Q: The target is an ester cyclase from Chloroflexota.

Target sequence: MYTASDFHAAAHVTEPEGNPMSTDNETIVRRFFTDALSHADWDLLDTLVAADYREHEIVPGLPPVRDSLKQKYDLLRQGCPDLRFEVEELLASGDRVAARVTVRGTNTAPFLGHPATGCAFAADKLSIFRIAGGQIVEHWGVFDQMAMLVQLGLFPMQAR

Starting minibinder: MEIRKLIKSYKKKFKKRIKELFNDPEFKKYFEKLPDPESKKEIIRIARNQYINLKKMEKEEKQ

Co-folded model of the target and the binder:
Amino acid sequence: MYTASDFHAAAHVTEPEGNPMSTDNETIVRRFFTDALSHADWDLLDTLVAADYREHEIVPGLPPVRDSLKQKYDLLRQGCPDLRFEVEELLASGDRVAARVTVRGTNTAPFLGHPATGCAFAADKLSIFRIAGGQIVEHWGVFDQMAMLVQLGLFPMQAR
Amino acid sequence: MEIRKLIKSYKKKFKKRIKELFNDPEFKKYFEKLPDPESKKEIIRIARNQYINLKKMEKEEKQ
Repeated sequence: MYTASDFHAAAHVTEPEGNPMSTDNETIVRRFFTDALSHADWDLLDTLVAADYREHEIVPGLPPVRDSLKQKYDLLRQGCPDLRFEVEELLASGDRVAARVTVRGTNTAPFLGHPATGCAFAADKLSIFRIAGGQIVEHWGVFDQMAMLVQLGLFPMQAR
Repeated sequence: MEIRKLIKSYKKKFKKRIKELFNDPEFKKYFEKLPDPESKKEIIRIARNQYINLKKMEKEEKQ
């Protein structure tokens, strides 16, 4: 059984030397989201993610490669300059790490052909990473883009 | 097993959110008034790609 209170930090702080590979792998994934993606640190991204990285998450218009990560989030950051990724949960198992992440931003610049709406979003992302040789080599994921678009005011809804 | 639970929870929330959006009176009006079939297809494609991505995750988790 796994819970958020059994989180990876507990495994790092007071745990006996049990599973150092999963601890290292969780650190890689945490840095990927909080340091590389949240700050657009593409030099760090290139150290955390393998050059032959394989992407399984469909992102229209982008090939399934490492540099496409940079382009995707550069585009989103253009519309939401305060874009950030908050890791809610990490689950390491073997060479895999699953991550539940909240993606946040505020639409303060033109985005997707629309003027800025001034609205903020917080939307769920779920990811599975495969780690090899101390690097992310493969990713499967999903992002709740519909929730983001609604929250940003780009899709109308009966709010009231 | 916990990864599987995370995927299930996400899928349940996503399906509910999609149903609520496409049944929302304001969104339905907007969607019906889109000027061409390609604009409607683009919106449906966003939802479809999310389902496909979820399906890929489910397949990988089972392996």

A: Every structure and outcome here reflects a computer's prediction of the interface, with nothing measured in a laboratory.

Q: The first round makes Y10F and L54I. Binder Tyr10 touches target Asp124, Leu126 and Val142 and hydrogen-bonds to Asp144's backbone; binder Leu54 touches Val142. Does predicted association weaken or strengthen?

A: Neither, so the starting design remains the template, our best so far. Phe10 loses the hydrogen bond but keeps most of the packing and adds target Lys125, while Ile54 still meets Val142. Similar shapes probably explain the tie.

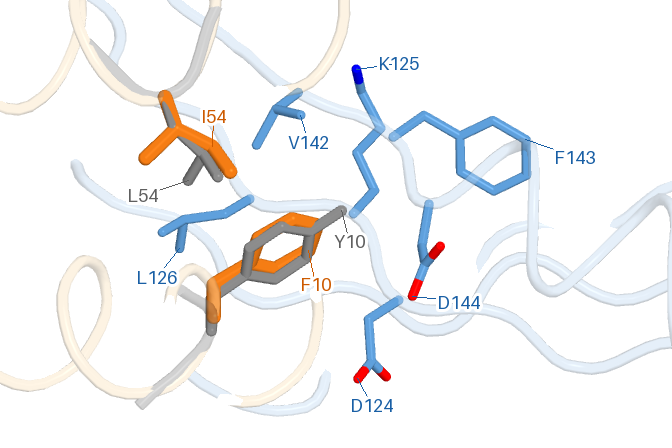
Y10F and L54I near target Asp124, Leu126 and Val142, with old side chains gray, new ones orange and target residues blue. The close-ups each come from a single predicted structure, whose polar contacts are dashed; a bond that most other predictions lack is treated as absent in the text.

Q: Take R17Y and N53L. Binder Arg17 forms a salt bridge with target Asp144, and Asn53 hydrogen-bonds to target Ile58's backbone. Is this a predicted downgrade?

A: Yes, a large one, with no reliable placement of the binder. Tyrosine lacks the charge and leucine the amide, so either lost polar interaction could be responsible.

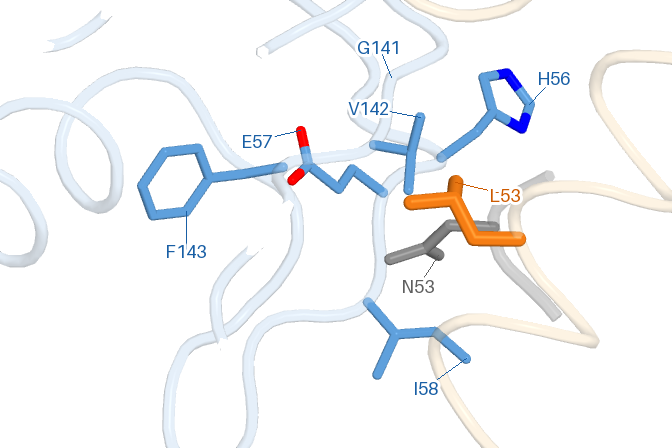
N53L, overlaid on the template's pose, near target Glu57, Ile58 and Val142.

Q: Binder Ile43 touches target Phe155, while Glu60 pairs with target Arg96 and rests on Trp140. Rate I43F with E60W in the model: helps, hurts or neutral?

A: Hurts badly. Phe43 adds target Met146 and Trp60 adds Ile128, but the salt bridge goes, and binder Arg17 and Leu21 each lose a contact. The added bulk may shift the binder.

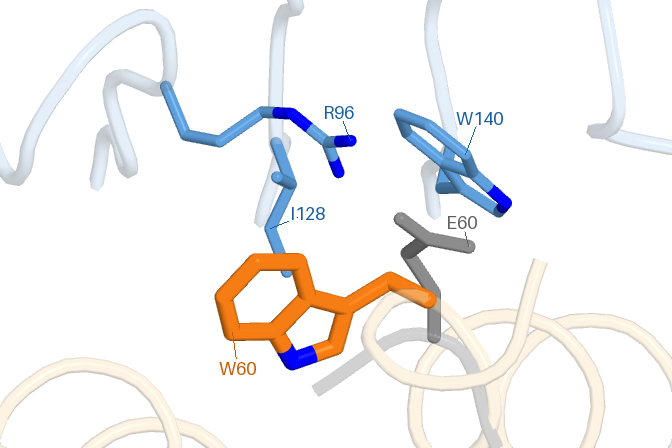
E60W beside target Arg96, Ile128 and Trp140.

Q: Now I43F comes with Q50W. Binder Gln50 hydrogen-bonds to the backbone of target Phe143, Gln145 and Met146. Is modelled binding weaker or stronger?

A: Much weaker. Phe43 again reaches Met146, and Trp50 only packs against target Val142. Losing the amide's bonds is a plausible cause, though Phe43, shared with the previous round, is also suspect.

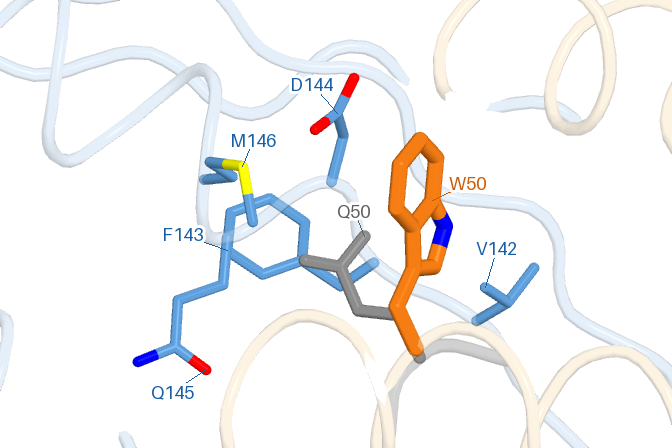
Q50W beside the target stretch from Val142 to Met146.

Q: What about D24T and Y30L? Binder Asp24 hydrogen-bonds to target Gln158's backbone, and Tyr30 lies against target Pro156. Should we expect a downgrade?

A: Yes, a severe one, and no pose is trustworthy. Both replacements alter residues holding the target's terminal loop, which may need that bond, the ring against proline, or both.

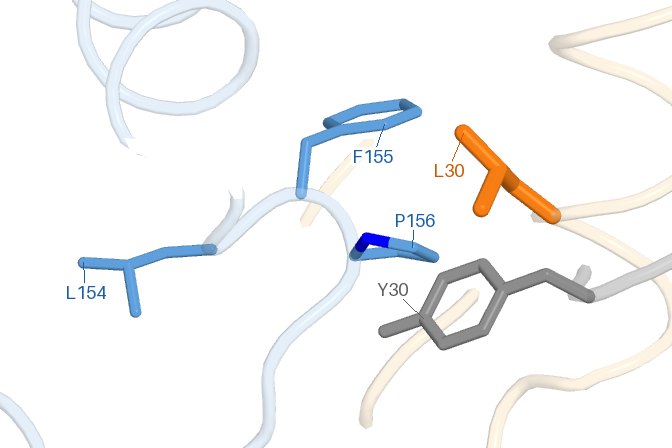
Y30L near target Leu154, Phe155 and Pro156.

Q: Binder Ile3 packs against target Leu91 and Ala98, while Ala47 grazes target Met146. How do I3M and A47Y rate in the prediction?

A: They hurt. Met3 leaves Leu91 for nearby target residues, including Arg96 and Val97. Tyr47 packs against Met146, but binder Ile18 loses it, so the ring may displace useful packing.

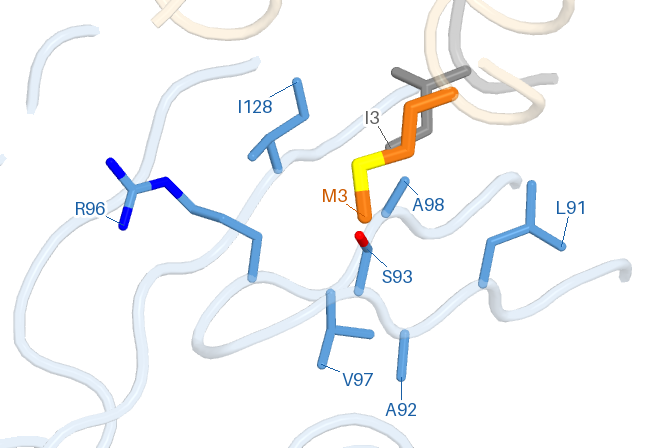
I3M near target Leu91, Arg96, Val97 and Ala98.

Q: Consider F14R and E26L. Binder Phe14 has no consistent target partner, and Glu26 touches target Met157 and Gln158. What happens to predicted association?

A: It weakens greatly, leaving the pose uncertain. Arginine may be ill suited to a position held by a hydrophobic ring, or leucine to the loop's polar edge; the contacts cannot say.

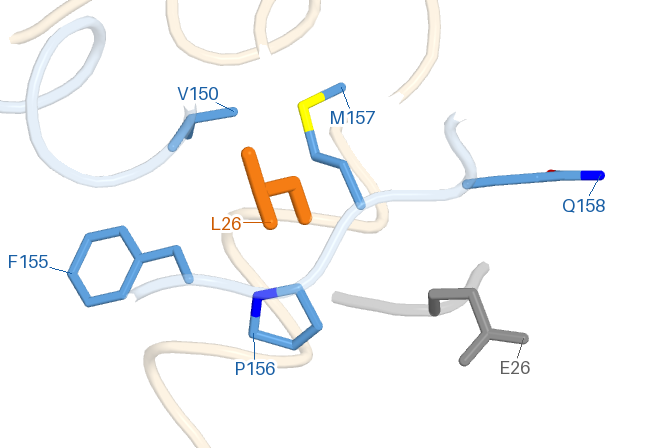
E26L, overlaid on the template's pose, near target Met157 and Gln158.

Q: I3L comes with L21W. Binder Ile3 touches target Leu91 and Ala98, and Leu21 touches target Val150 and Met157. Is that a computed step down?

A: Yes, a long one. Leu3 trades Leu91 for target Ile128, and Trp21 trades Met157 for Met146. Binder Asp24 also loses its bond to target Gln158, suggesting that the large ring pushes the loop away.

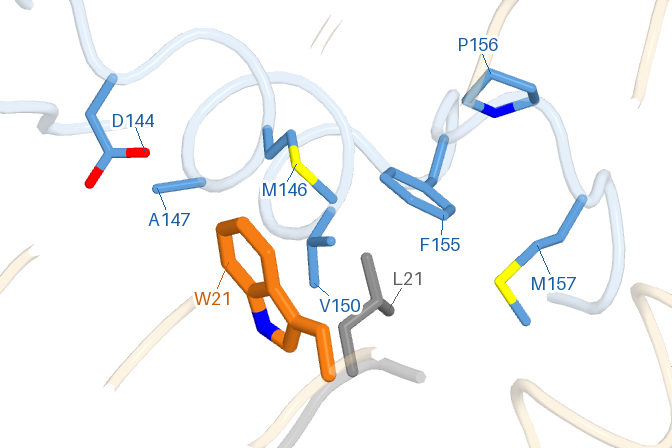
L21W among target Met146, Val150 and Met157.

Q: Binder Pro25 touches target Gln158, and Glu26 touches both it and Met157. Are P25Y and E26M predicted to help, hurt or be neutral?

A: They hurt greatly. Tyr25 hardly reaches Gln158, and Met26 keeps only that partner. Proline and glutamate both suit the start of a helix, so replacing them may unsettle the binder's second helix.

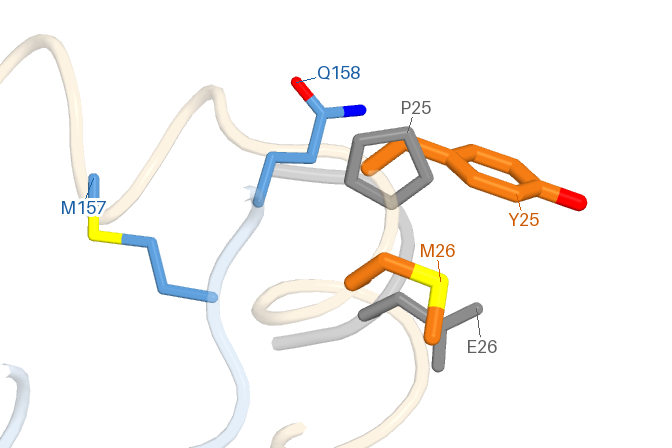
P25Y and E26M beside target Met157 and Gln158.

Q: Next are E2R and L21F. Binder Glu2 touches target Leu91, and Leu21 meets target Val150 and Met157. Does the modelled association weaken or strengthen?

A: It weakens sharply, although Arg2 forms a salt bridge with target Glu89 and Phe21 adds target Met146 and Phe155. As with tryptophan, binder Asp24's bond to Gln158 disappears, hinting that position 21 lacks room for a ring.

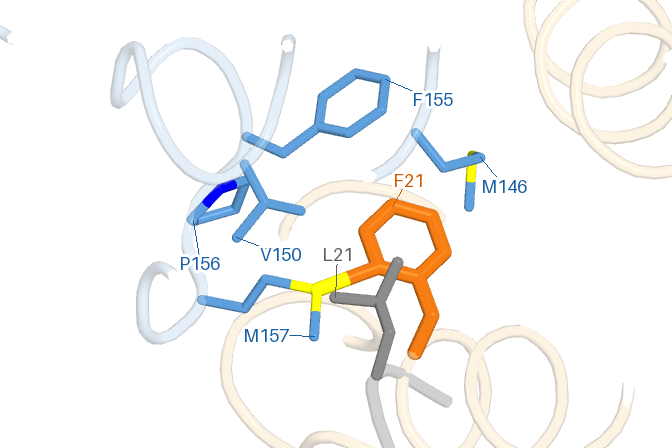
L21F among target Met146, Val150, Phe155 and Met157.

Q: With L21I and E60L, the binder changes the leucine on target Val150 and Met157 and the glutamate paired with target Arg96. Is this a predicted downgrade?

A: No, an upgrade, and both replacements enter the template. Ile21 adds target Met146, Leu60 packs against target Arg96, Ile128 and Trp140, and binder Phe14 now reaches the target. Moderate hydrophobic bulk at position 60 may be worth more than the salt bridge.

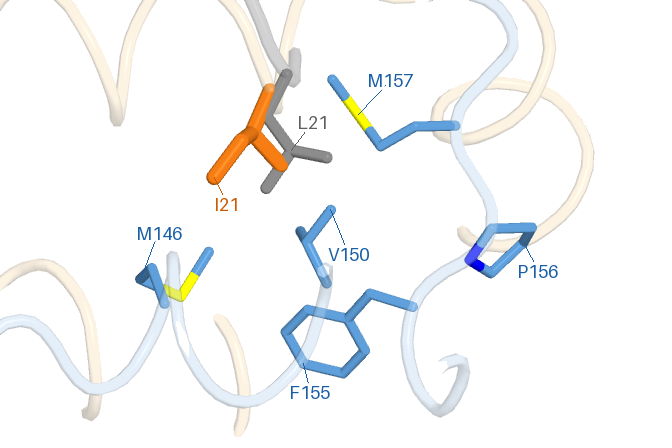
L21I among target Met146, Val150 and Met157.

Q: Binder Asn53 bonds to target Ile58's backbone, and Leu60 covers target Arg96, Ile128 and Trp140. Rate N53Q with L60E in the model.

A: Hurts. Gln53 loses Ile58, perhaps because its amide sits too far out. Glu60 restores the salt bridge but gives up Ile128. Either loss could matter.

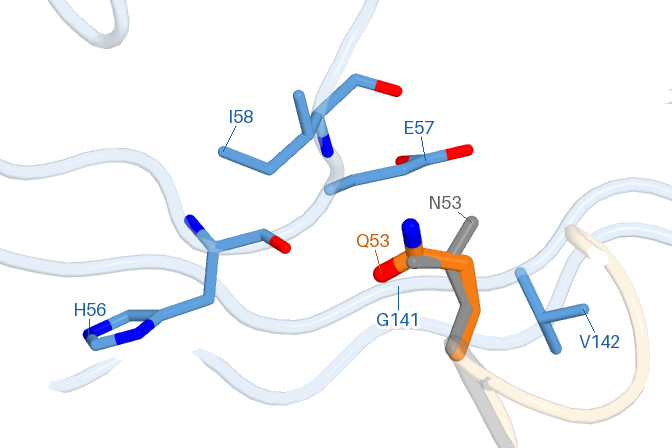
N53Q near target Glu57, Ile58 and Val142.

Q: Take A47W and I52L. Binder Ala47 just brushes target Met146, and Ile52 touches target Ile58. Is binding expected to weaken or strengthen?

A: Weaken. Trp47 packs against Met146 and Leu52 keeps Ile58, but binder Phe14 loses target Asp124, Val142 and Asp144. As with tyrosine, a large ring at 47 may disturb its neighbors.

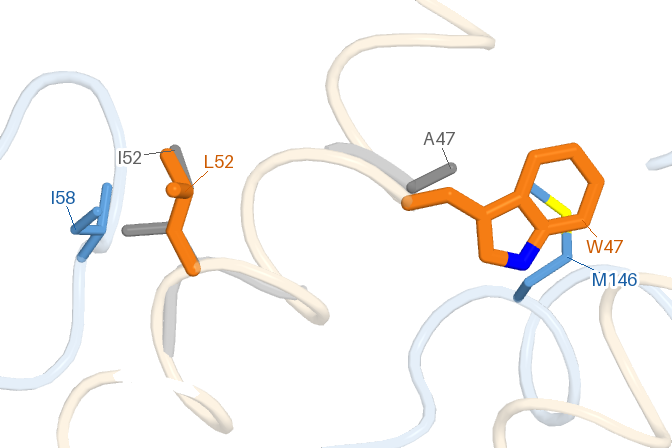
I52L and A47W with target Ile58 and Met146.

Q: For F22T and K56Y, binder Phe22 touches target Met146, while Lys56 bonds to target His56's backbone and touches Ile58. Does the prediction make this a downgrade?

A: Yes. Thr22 scarcely reaches Met146, and Tyr56 keeps Ile58 but loses His56. Thinner hydrophobic cover and a missing hydrogen bond are both plausible causes.

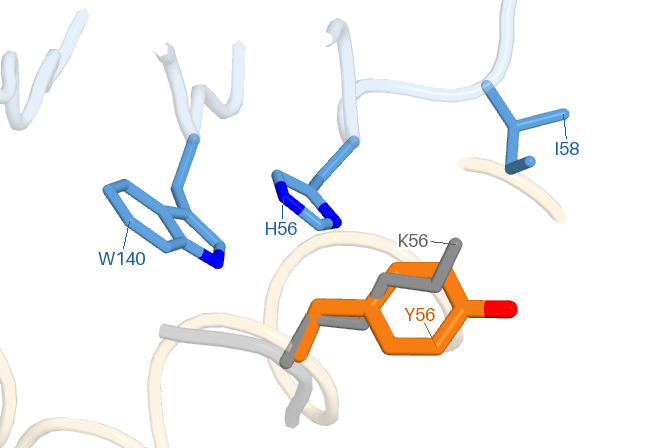
K56Y near target His56, Ile58 and Trp140.

Q: Binder Met1 skims target Glu89 and Leu91, and Lys13 forms a salt bridge with target Asp124. Do M1D and K13Y help or hurt in the model?

A: They hurt badly. Asp1 finds no stable partner, and Tyr13 hydrogen-bonds to Asp124 without a charge. This acidic patch probably prefers a positive side chain, though Asp1 may contribute too.

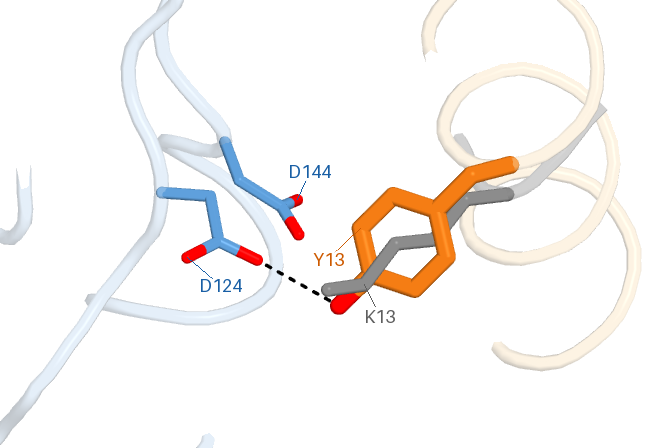
K13Y near target Asp124 and Asp144.

Q: Now come I21L and L54I. Binder Ile21 touches target Met146, Val150 and Met157, and Leu54 touches target Val142. Is predicted association weaker or stronger?

A: Neither, and the template stays. Leu21 drops Met146, while Ile54 keeps Val142. The isomers seem interchangeable at both sites, which suggests that Leu60 supplied most of the earlier gain.

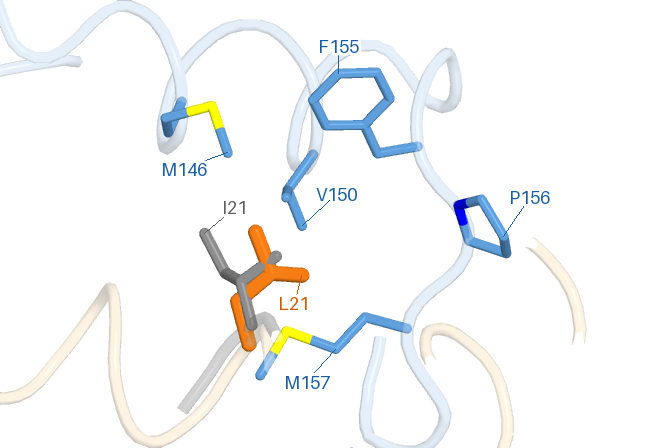
I21L among target Met146, Val150 and Met157.

Q: Binder Gln50 bonds to the backbone of target Gln145 and Met146, and Leu60 covers target Arg96, Ile128 and Trp140. Should Q50L with L60D count as a predicted downgrade?

A: Yes. Leu50 touches target Val142 but cannot make those bonds. Asp60 pairs with Arg96 and misses Ile128, so again a salt bridge apparently fails to compensate.

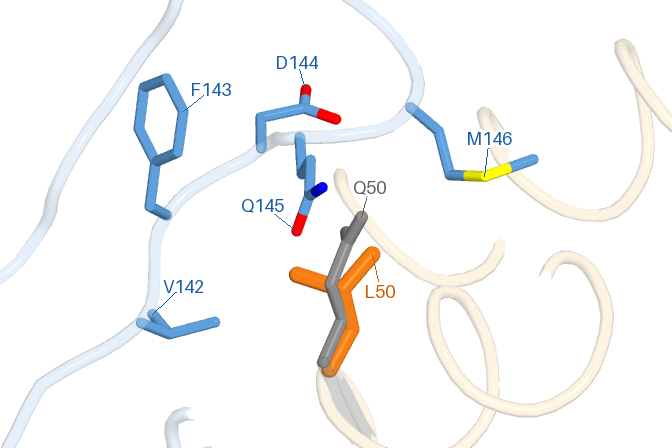
Q50L beside the target stretch from Val142 to Met146.

Q: Binder Asp24 bonds to target Gln158's backbone, and Leu60 sits on target Arg96, Ile128 and Trp140. How do D24R and L60A rate in the prediction?

A: They hurt. Arg24 loses the bond and lies near target Arg160, where like charges probably repel. Ala60 keeps Trp140 and bonds to Arg96 through its backbone, but no longer reaches Ile128.

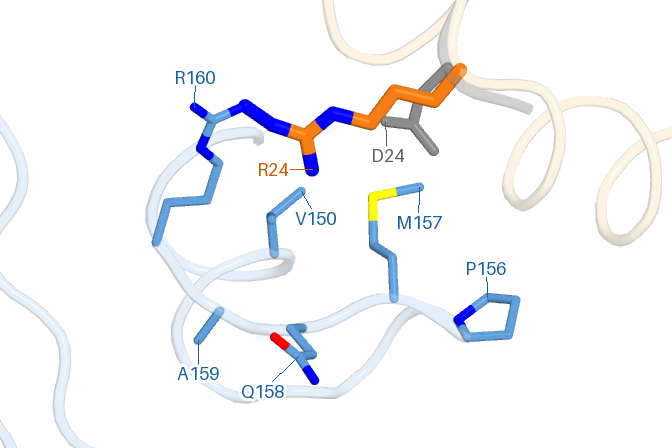
D24R near target Met157, Gln158 and Arg160.

Q: Consider Y10F and F14Y. Binder Tyr10 now touches target Arg100, Asp124 and Leu126, while Phe14 touches target Asp124, Val142, Phe143 and Asp144. Does modelled association weaken or strengthen?

A: It strengthens, and both replacements are kept. Phe10 spreads across target Asp124 to Leu126 and Val142 to Asp144, while Tyr14 touches only Asp144. Moving the hydroxyl may let Phe10 settle onto these strands. Y10F was part of an earlier tie, so the benefit may depend on Tyr14 or the newer template.

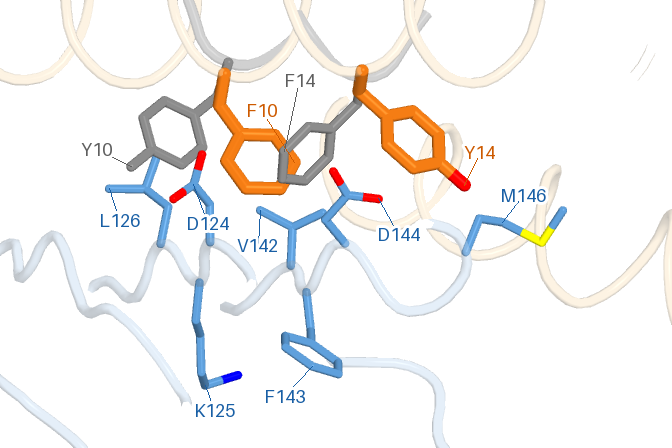
Y10F and F14Y near target Asp124, Leu126, Val142 and Asp144.

Q: Which design is best overall?

A: The one carrying Y10F, F14Y, L21I and E60L, which is predicted to improve on the start and has a confidently modelled interface.

Final sequence: MEIRKLIKSFKKKYKKRIKEIFNDPEFKKYFEKLPDPESKKEIIRIARNQYINLKKMEKLEKQ

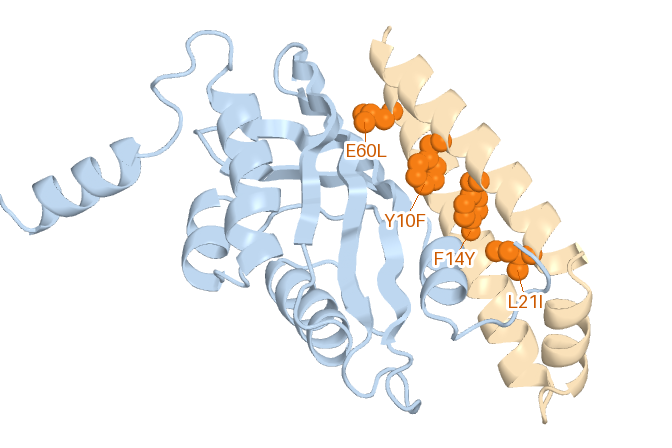
The final complex, target pale blue and binder pale orange, with side chains that differ from the start as orange spheres.

Q: What does this target want from a binder?

A: The predictions favor well-fitted hydrophobic side chains on its strands: binder Leu60 on target Ile128 and Trp140, Phe10 on Leu126 and Val142 with Tyr14 alongside, and Ile3 on Leu91 and Ala98. Binder Met57, never varied, also spans the strands. Position 21 suits isoleucine or leucine against target Val150 and Met157.

They also favor keeping the polar anchors: binder Lys13 and Arg17 facing target Asp124 and Asp144, and Asp24, Gln50, Asn53 and Lys56 bonding to target backbone. Binder Pro25, Glu26 and Tyr30 are best left against the terminal loop.

Designs fare worse with aromatic rings at binder positions 21, 43, 47 or 50, or with an acid, alanine or tryptophan at 60. Because replacements come in pairs, each preference is an inference, but extra bulk or a new salt bridge is no guarantee of better predicted binding.